User: The target is the pyridoxamine 5'-phosphate oxidase-related FMN-binding protein from Frankiaceae.

Target sequence: MSRKMYSAQEIKEFIEEFRANGGRPAGLFEGATLLLLDSGPEPDGSPHVCPLNFYPDKGRYYVFAANDGADEDPRWLGQLRANPAATIEVDGKVLQVTAVELHGGERSSIYARQAARNPQFEHFQNLTSRVIPVVALVPTKGA

Starting minibinder: SKGLTPEERFEEMMDKFYKILKRYEKIYKNAKKGEKEEVAKEFKEEMAKLFLEYGLDPEKFLNMIIN

Predicted starting complex, target first:
Amino acid sequence: MSRKMYSAQEIKEFIEEFRANGGRPAGLFEGATLLLLDSGPEPDGSPHVCPLNFYPDKGRYYVFAANDGADEDPRWLGQLRANPAATIEVDGKVLQVTAVELHGGERSSIYARQAARNPQFEHFQNLTSRVIPVVALVPTKGA
Amino acid sequence: SKGLTPEERFEEMMDKFYKILKRYEKIYKNAKKGEKEEVAKEFKEEMAKLFLEYGLDPEKFLNMIIN
């Protein structure tokens, strides 16, 4: 099992600071390529919002279901598979997106680009036999 | 670090990365308003130094925040 870097409380604080900083990473995280994904509600009706590292390309935001290298998919992936309509907060904007899961060579190509700029992603893949899914978050408004 | 597999060496680096991050989060939170920019600069310098120690591109640490 992979080691978790951040507690639930630390993630909550990150989200609050992100939003207070005009929808961008704040403080020590300034300049990081992070977005907030709202993948749909928890079973209790509360929002399920995850900060995620992303790879931007041609108006799309690619996110990675690495789950810190765990063998299990993160819950946000299951939610997007059930309902691909989602909201992201990124670069000072709130965008409605459609999730499109990548497969085959396209998936592998985008994963390799992320791993080239973030060495954690090669490490995540080494921790698990799971083929880590890659999801394109494609803006739907004005698209 | 000597005698470690590449994956074990990466995990050793990640442990140091996490410790630096948590130390600077406390320093940053407690810093006076006029001092926060310098604290962030010191944080980034310390992270770049860590990456160089492990043979990694010192600019790539920003990409490793939250995954």
């Amino acid at each position: 099992m992979s080691r978790k870097m951040y507690s639930a409380q630390e993630i909550k604080e990150f989200i609050e600071e992100f939003r207070a900083n005009g929808g961008r990473p704040a403080g020590l995280f300034e300049g990081a390529t992070l977005l907030l994904l709202d993948s749909g509600p928890e079973p209790d009706g509360s929002p399920h919002v995850c900060p995620l590292n992303f790879y931007p390309d041609k108006g799309r935001y690619y996110v990675f279901a690495a789950n810190d290298g765990a063998d299990e998919d993160p819950r946000w992936l299951g939610q997007l598979r059930a309902n691909p309509a989602a909201t992201i907060e990124v670069d000072g904007k709130v965008l409605q997106v459609t999730a499109v899961e990548l497969h085959g060579g396209e998936r592998s190509s985008i994963y390799a680009r992320q791993a080239a700029r973030n060495p954690q992603f090669e490490h995540f893949q080494n921790l698990t036999s799971r083929v880590i899914p890659v999801v394109a978050l494609v803006p739907t408004k004005g698209a | 670090s000597k005698g470690l597999t590449p994956e074990e060496r990466f995990e050793e680096m990640m442990d140091k990365f996490y410790k630096i991050l948590k130390r600077y989060e406390k320093i940053y939170k407690n810093a006076k308003k006029g001092e926060k920019e310098e604290v962030a600069k010191e944080f980034k310098e310390e992270m770049a130094k860590l990456f160089l120690e492990y043979g990694l591109d010192p600019e790539k640490f920003l990409n490793m925040i939250i995954n």

Reply: All structures and binding outcomes here are computational predictions, and none has been measured.

User: Binder M64, in helix 3, rests against target P119 and Q120. What happens to binding if we go with M64→L?

Reply: Predicted binding is roughly unchanged, so M64 stays. Leucine keeps the contact with target Q120, while binder L56 picks up target P119, which may make up the difference.

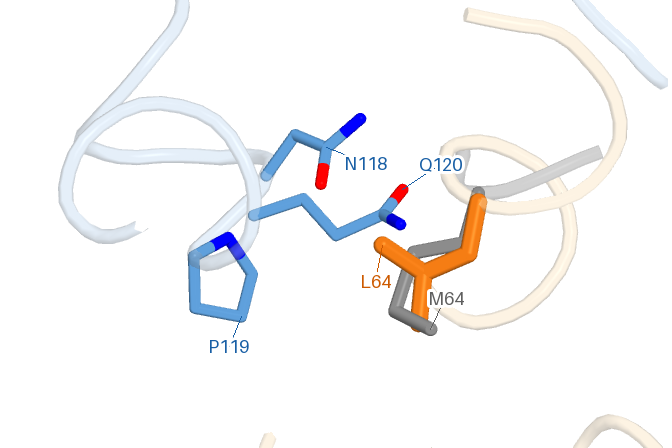
M64→L beside target N118, P119 and Q120, with the old side chain in gray, the new one in orange and target residues in blue. Each close-up shows one of several predicted models, with close polar atoms joined by dashes; the text goes by what most predictions agree on, which may be fewer bonds.

User: Binder L62, also in helix 3, only grazes target E30, G31 and A32. Should we expect L62→N to improve the binder?

Reply: No, expect no meaningful change. Asparagine just brushes target A32. In this pose, the position probably touches too little for its polarity to matter.

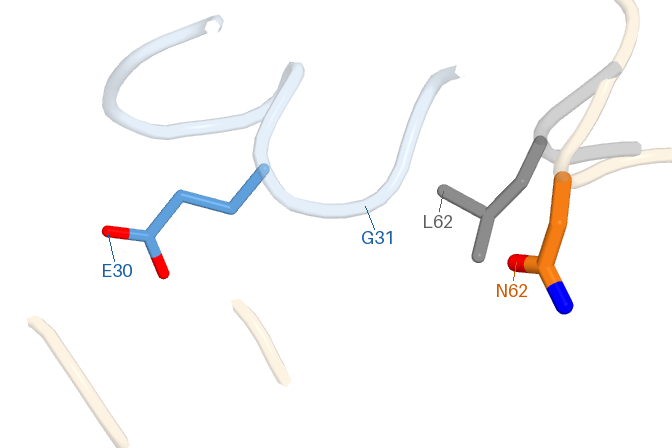
L62→N beside target E30 and G31.

User: Binder E11 in helix 1 meets target H123, and binder F43 in helix 2 meets target L28. Where does E11→M + F43→Y stand relative to the working design?

Reply: Level with it in the predictions, so neither is kept. Both new side chains retain the old partners, suggesting that these contacts tolerate the lost charge and added hydroxyl.

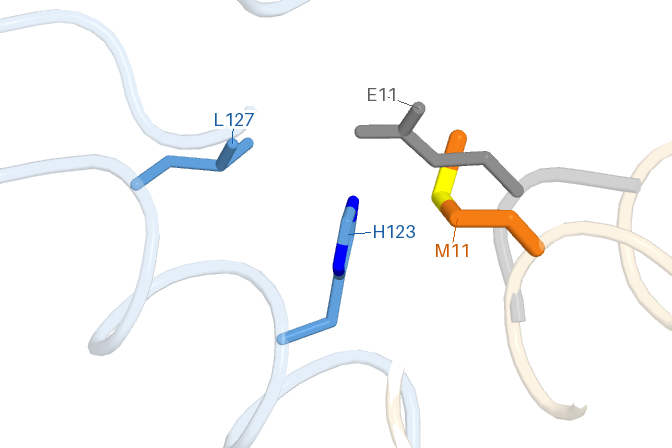
E11→M beside target H123 and L127.

User: Binder Y18 in helix 1 touches target M5, while binder I66 in the terminal loop sits against target Y6, F14, L34 and P51. How would you classify binding after Y18→F + I66→T?

Reply: Unchanged, as modelled, so we stay with the start. Binder F18 still touches target M5. T66 gives up the hydrophobic cluster and forms backbone hydrogen bonds with target T33, while binder E25 moves away from the like charge of target E10. The gains and losses may cancel.

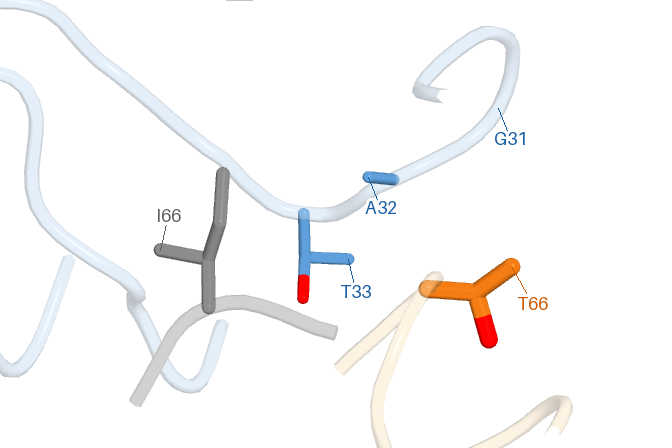
I66→T beside target G31, A32 and T33, with the old binder laid onto the new pose.

User: Binder Y24 in helix 1 scarcely reaches target L28. Does the Y24→W variant bind more tightly?

Reply: No, it is predicted to bind about as tightly, and Y24 stays. Tryptophan also only skims target L28, so the larger ring apparently buries little extra surface.

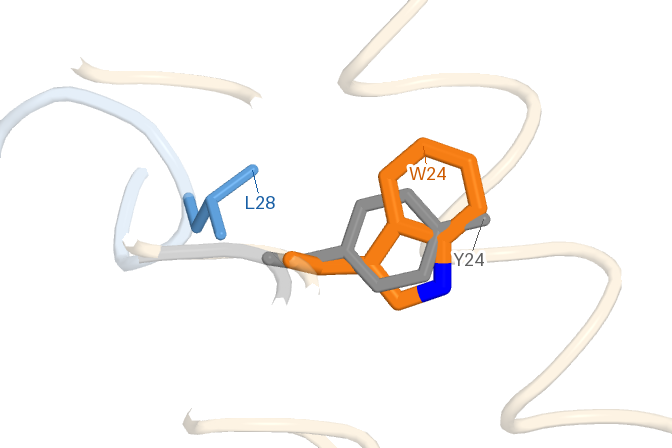
Y24→W beside target L28.

User: Binder N67, at the end of the loop, hydrogen-bonds to target Q120 and touches F121 and F124. Is N67→F a good or bad idea?

Reply: A good idea: predicted affinity rises, and this becomes the working design. The pose shifts, and F67 settles among target Y6, F14, F29, L34 and P51, largely the cluster that binder I66 occupies at the start. Burying an aromatic ring in this hydrophobic pocket probably drives the gain. Hydrogen bonds also form from binder D15 to target S2 and from binder Y18 to target Q120, although binder K22 loses its salt bridge to target E10.

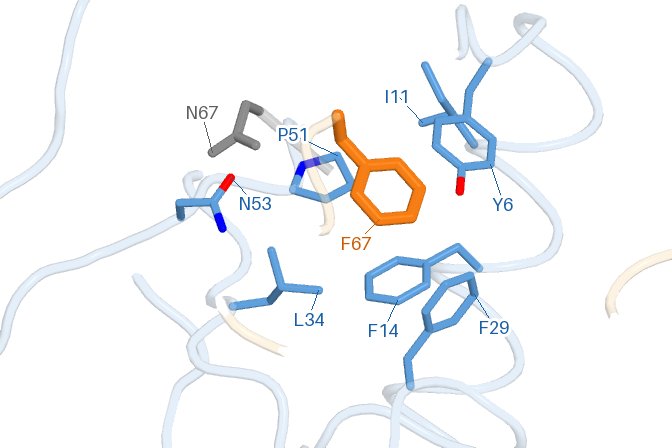
N67→F among target Y6, I11, F14, F29, L34, P51 and N53.

User: Binder L62 now lies against target G31 and A32. What happens with L62→W?

Reply: Modelled binding gets weaker, so leucine stays. Tryptophan meets the same target residues and gains no partner. The contacts don't explain the decline, though a bulky ring may fit poorly so close to the target's loop.

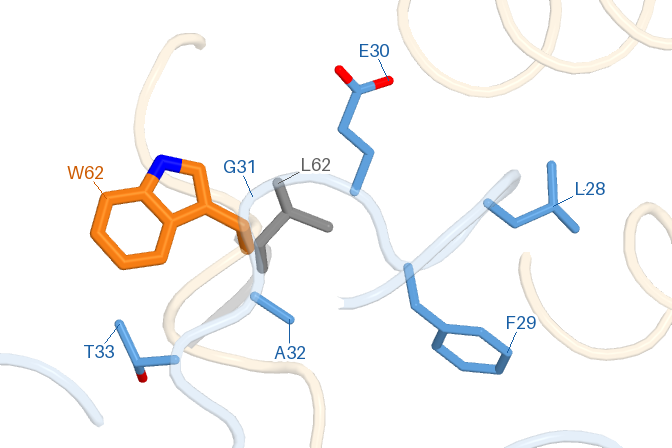
L62→W beside target residues L28 through T33.

User: Binder Y18 now touches target S2, R3 and K4 and hydrogen-bonds to Q120. Should we expect an improvement from Y18→W?

Reply: No, expect about the same binding, so tyrosine stays. Tryptophan keeps only target K4. Meanwhile, target E10 regains its salt bridge with binder K22 but also comes near the like charge of binder E25. Another aromatic ring seems acceptable here, even without the hydrogen bond.

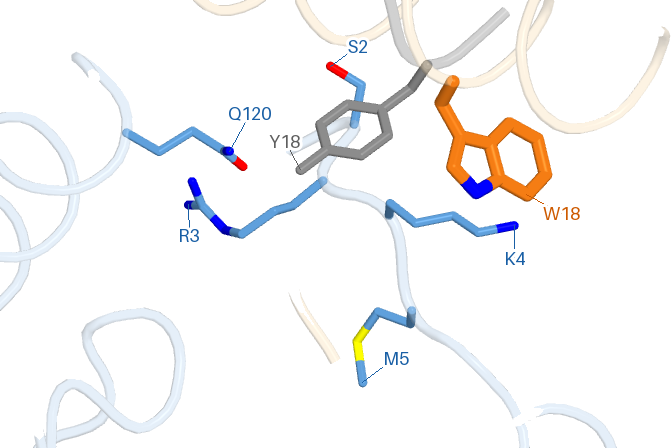
Y18→W beside target S2, R3, K4, M5 and Q120.

User: Binder K22 in helix 1 is near the like charge of target K4. Binder M64 contacts target N118, P119 and Q120, with a backbone hydrogen bond to Q120. Where does K22→E + M64→H stand?

Reply: Behind the working design in predicted binding, so both are dropped. Binder E22 finds no lasting partner, and H64 touches target R117 instead of its former neighbours. The pose shifts, taking binder L62 off target G31 and A32. Polar histidine may be a poor substitute for flexible methionine, but this step cannot separate the two mutations.

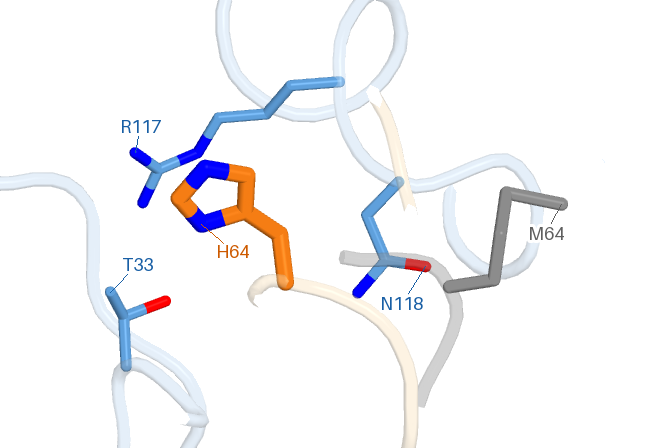
M64→H beside target T33, R117 and N118, with the old binder laid onto the new pose.

User: Binder M14 in helix 1 touches target M1 and Q120. Binder I65 in the loop touches target F29 and makes a backbone hydrogen bond to N53. Is binding increased, decreased or unchanged by M14→L + I65→L?

Reply: Increased, by prediction, and both join the working design. L14 keeps only target Q120. L65 retains the old contacts and adds target A32, while binder I66 reaches target N53 and binder F67 reaches target I11. Leucine branches farther from the backbone than isoleucine, which may seat the loop better, though either mutation could be responsible.

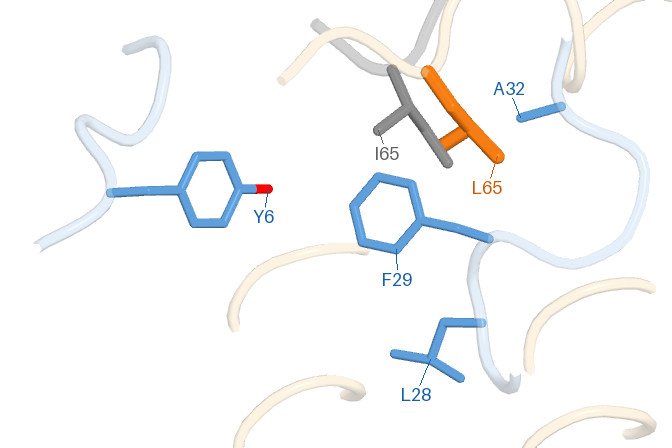
I65→L beside target Y6, L28, F29 and A32.

User: Binder L62 now contacts only target G31. Does L62→P bind more tightly than the working design?

Reply: Yes, it is predicted to bind more tightly, and proline is carried forward. It still touches target G31, and binder K44 gains a contact with target E30. Proline is compact and restricts the backbone, so it may steady the end of helix 3 and the loop beyond.

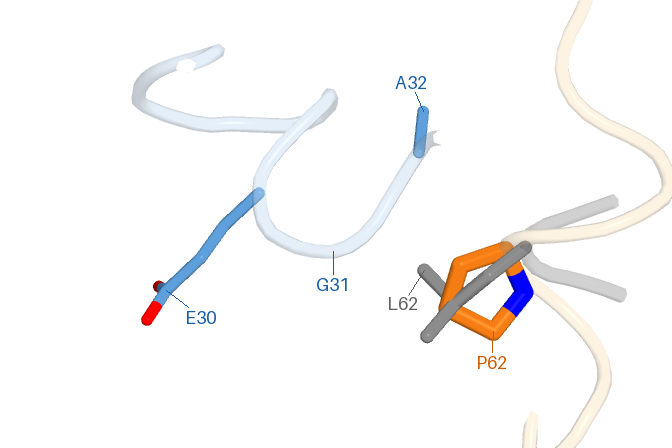
L62→P beside target E30, G31 and A32.

User: Binder K19 in helix 1 has no persistent contact with the target. K19→T: good idea or bad?

Reply: Neither, really. Computed binding holds steady, and lysine stays. Threonine doesn't engage the target either, which probably explains the tolerance.

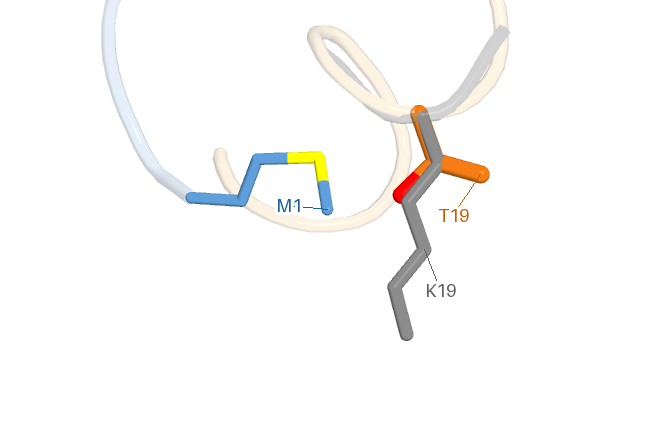
K19→T shown with target M1.

User: Binder F67 nestles among target Y6, I11, F14, F29, L34 and P51, with a backbone hydrogen bond to R3. What happens if we go with F67→V?

Reply: Predicted binding gets much weaker, so phenylalanine stays. The pose shifts, and valine lies outside the pocket, against target Q120, F121 and F124, much as the original asparagine does. Being hydrophobic seems insufficient here without the ring's size and shape.

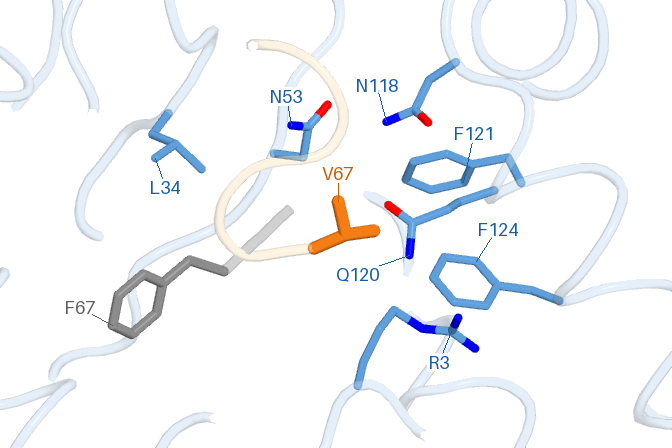
F67→V shown with target R3, L34, N53, N118, Q120, F121 and F124.

User: Binder Y18 leans on target R3 and Q120, hydrogen-bonding to the latter, and binder F67 fills the pocket. Should we expect Y18→F + F67→V to improve things?

Reply: No, expect a large decline, and neither is kept. In a shifted pose, F18 touches target M5 and Y6, and V67 touches only target F124. Binder E25 loses its salt bridge to target K4 and hydrogen bond to target Y6. Valine alone causes a large predicted loss, so this says little about removing the tyrosine hydroxyl.

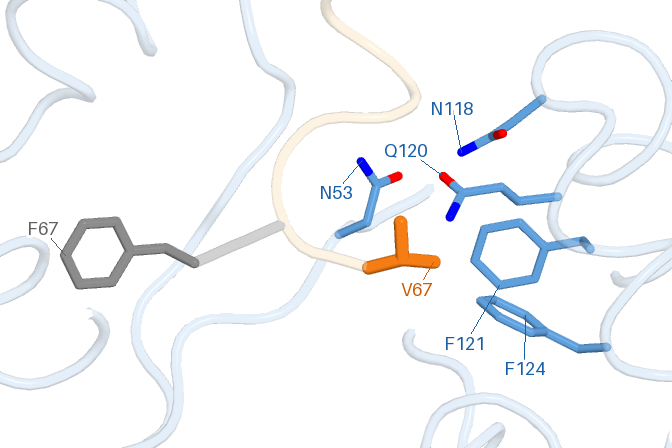
F67→V beside target N53, N118, Q120, F121 and F124, with the old binder laid onto the new pose.

User: Binder L14 rests on target Q120. Where does L14→H stand against the working design?

Reply: Behind it, as modelled, so leucine stays. Histidine touches target M1 and Q120 and hydrogen-bonds to Q120, but binder Y18 loses its packing against that glutamine, as does binder E25 against target Y6. The new bond may not repay the disturbed packing and the cost of partly burying a polar ring.

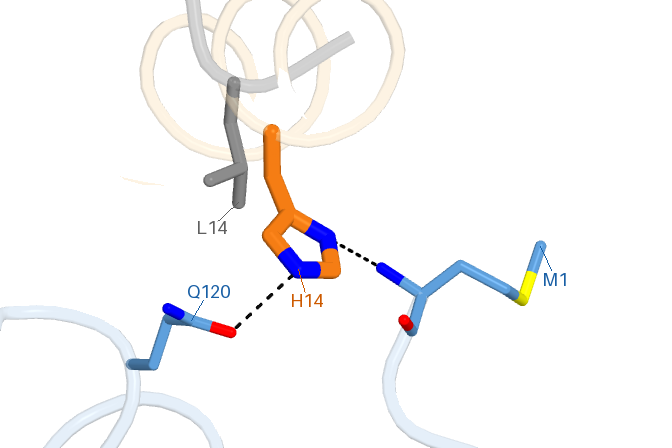
L14→H beside target M1 and Q120.

User: Binder Y18 still holds target R3 and Q120. How would you classify binding after Y18→I?

Reply: Greatly decreased in the predictions, so tyrosine stays. Isoleucine touches only target M5. Binder E25 loses its bonds to target K4 and Y6, and binder Y24 leaves target L28, although binder D15 gains a salt bridge to target R3. Since tryptophan is tolerated earlier, the likely problem is the missing aromatic ring, which may help position helix 1.

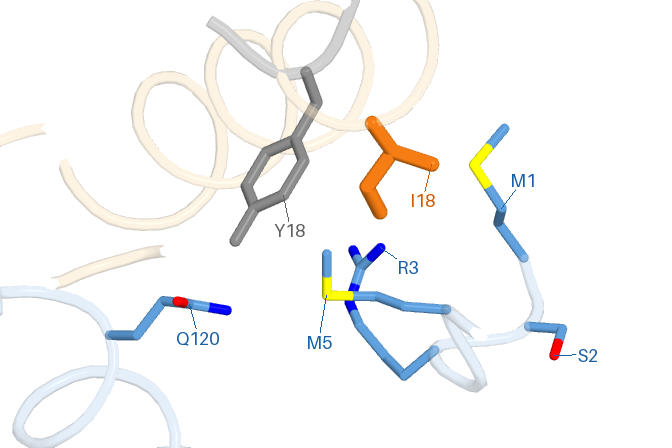
Y18→I beside target M1, S2, R3, M5 and Q120.

User: Which design ranks best overall?

Reply: The one carrying M14→L + L62→P + I65→L + N67→F. It is predicted to bind far better than the start, with a confidently modelled interface.

Final sequence: SKGLTPEERFEEMLDKFYKILKRYEKIYKNAKKGEKEEVAKEFKEEMAKLFLEYGLDPEKFPNMLIF

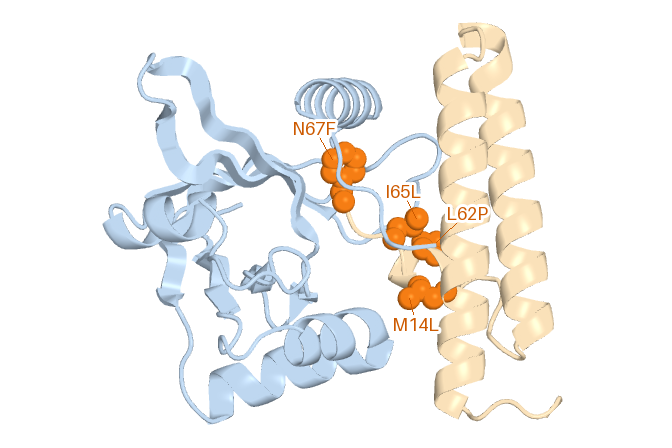
The final complex, with the target in pale blue, the binder in pale orange and side chains that differ from the start as orange spheres.

User: What does this target want from a binder?

Reply: The predictions most clearly favor two aromatic anchors. One is phenylalanine at binder position 67, filling the pocket of target Y6, I11, F14, F29, L34 and P51. The other is a ring at binder position 18, where tyrosine spans target R3 and Q120.

Around these, they favor proline at binder position 62, against target G31, and leucines at 14 and 65, assessed as a pair, against target Q120 and F29 respectively. Binder M64 and L65 add backbone hydrogen bonds to target Q120 and N53. Binder Y24, Y28 and F43 surround target L28, while binder E25 and K44 form salt bridges with target K4 and E30, though no step isolates those bridges.

The predictions argue against valine at binder position 67, isoleucine at 18, tryptophan at 62, histidine at 14 and the combination K22→E + M64→H. Overall, they favor keeping both rings seated over adding bulk or polar contacts around them.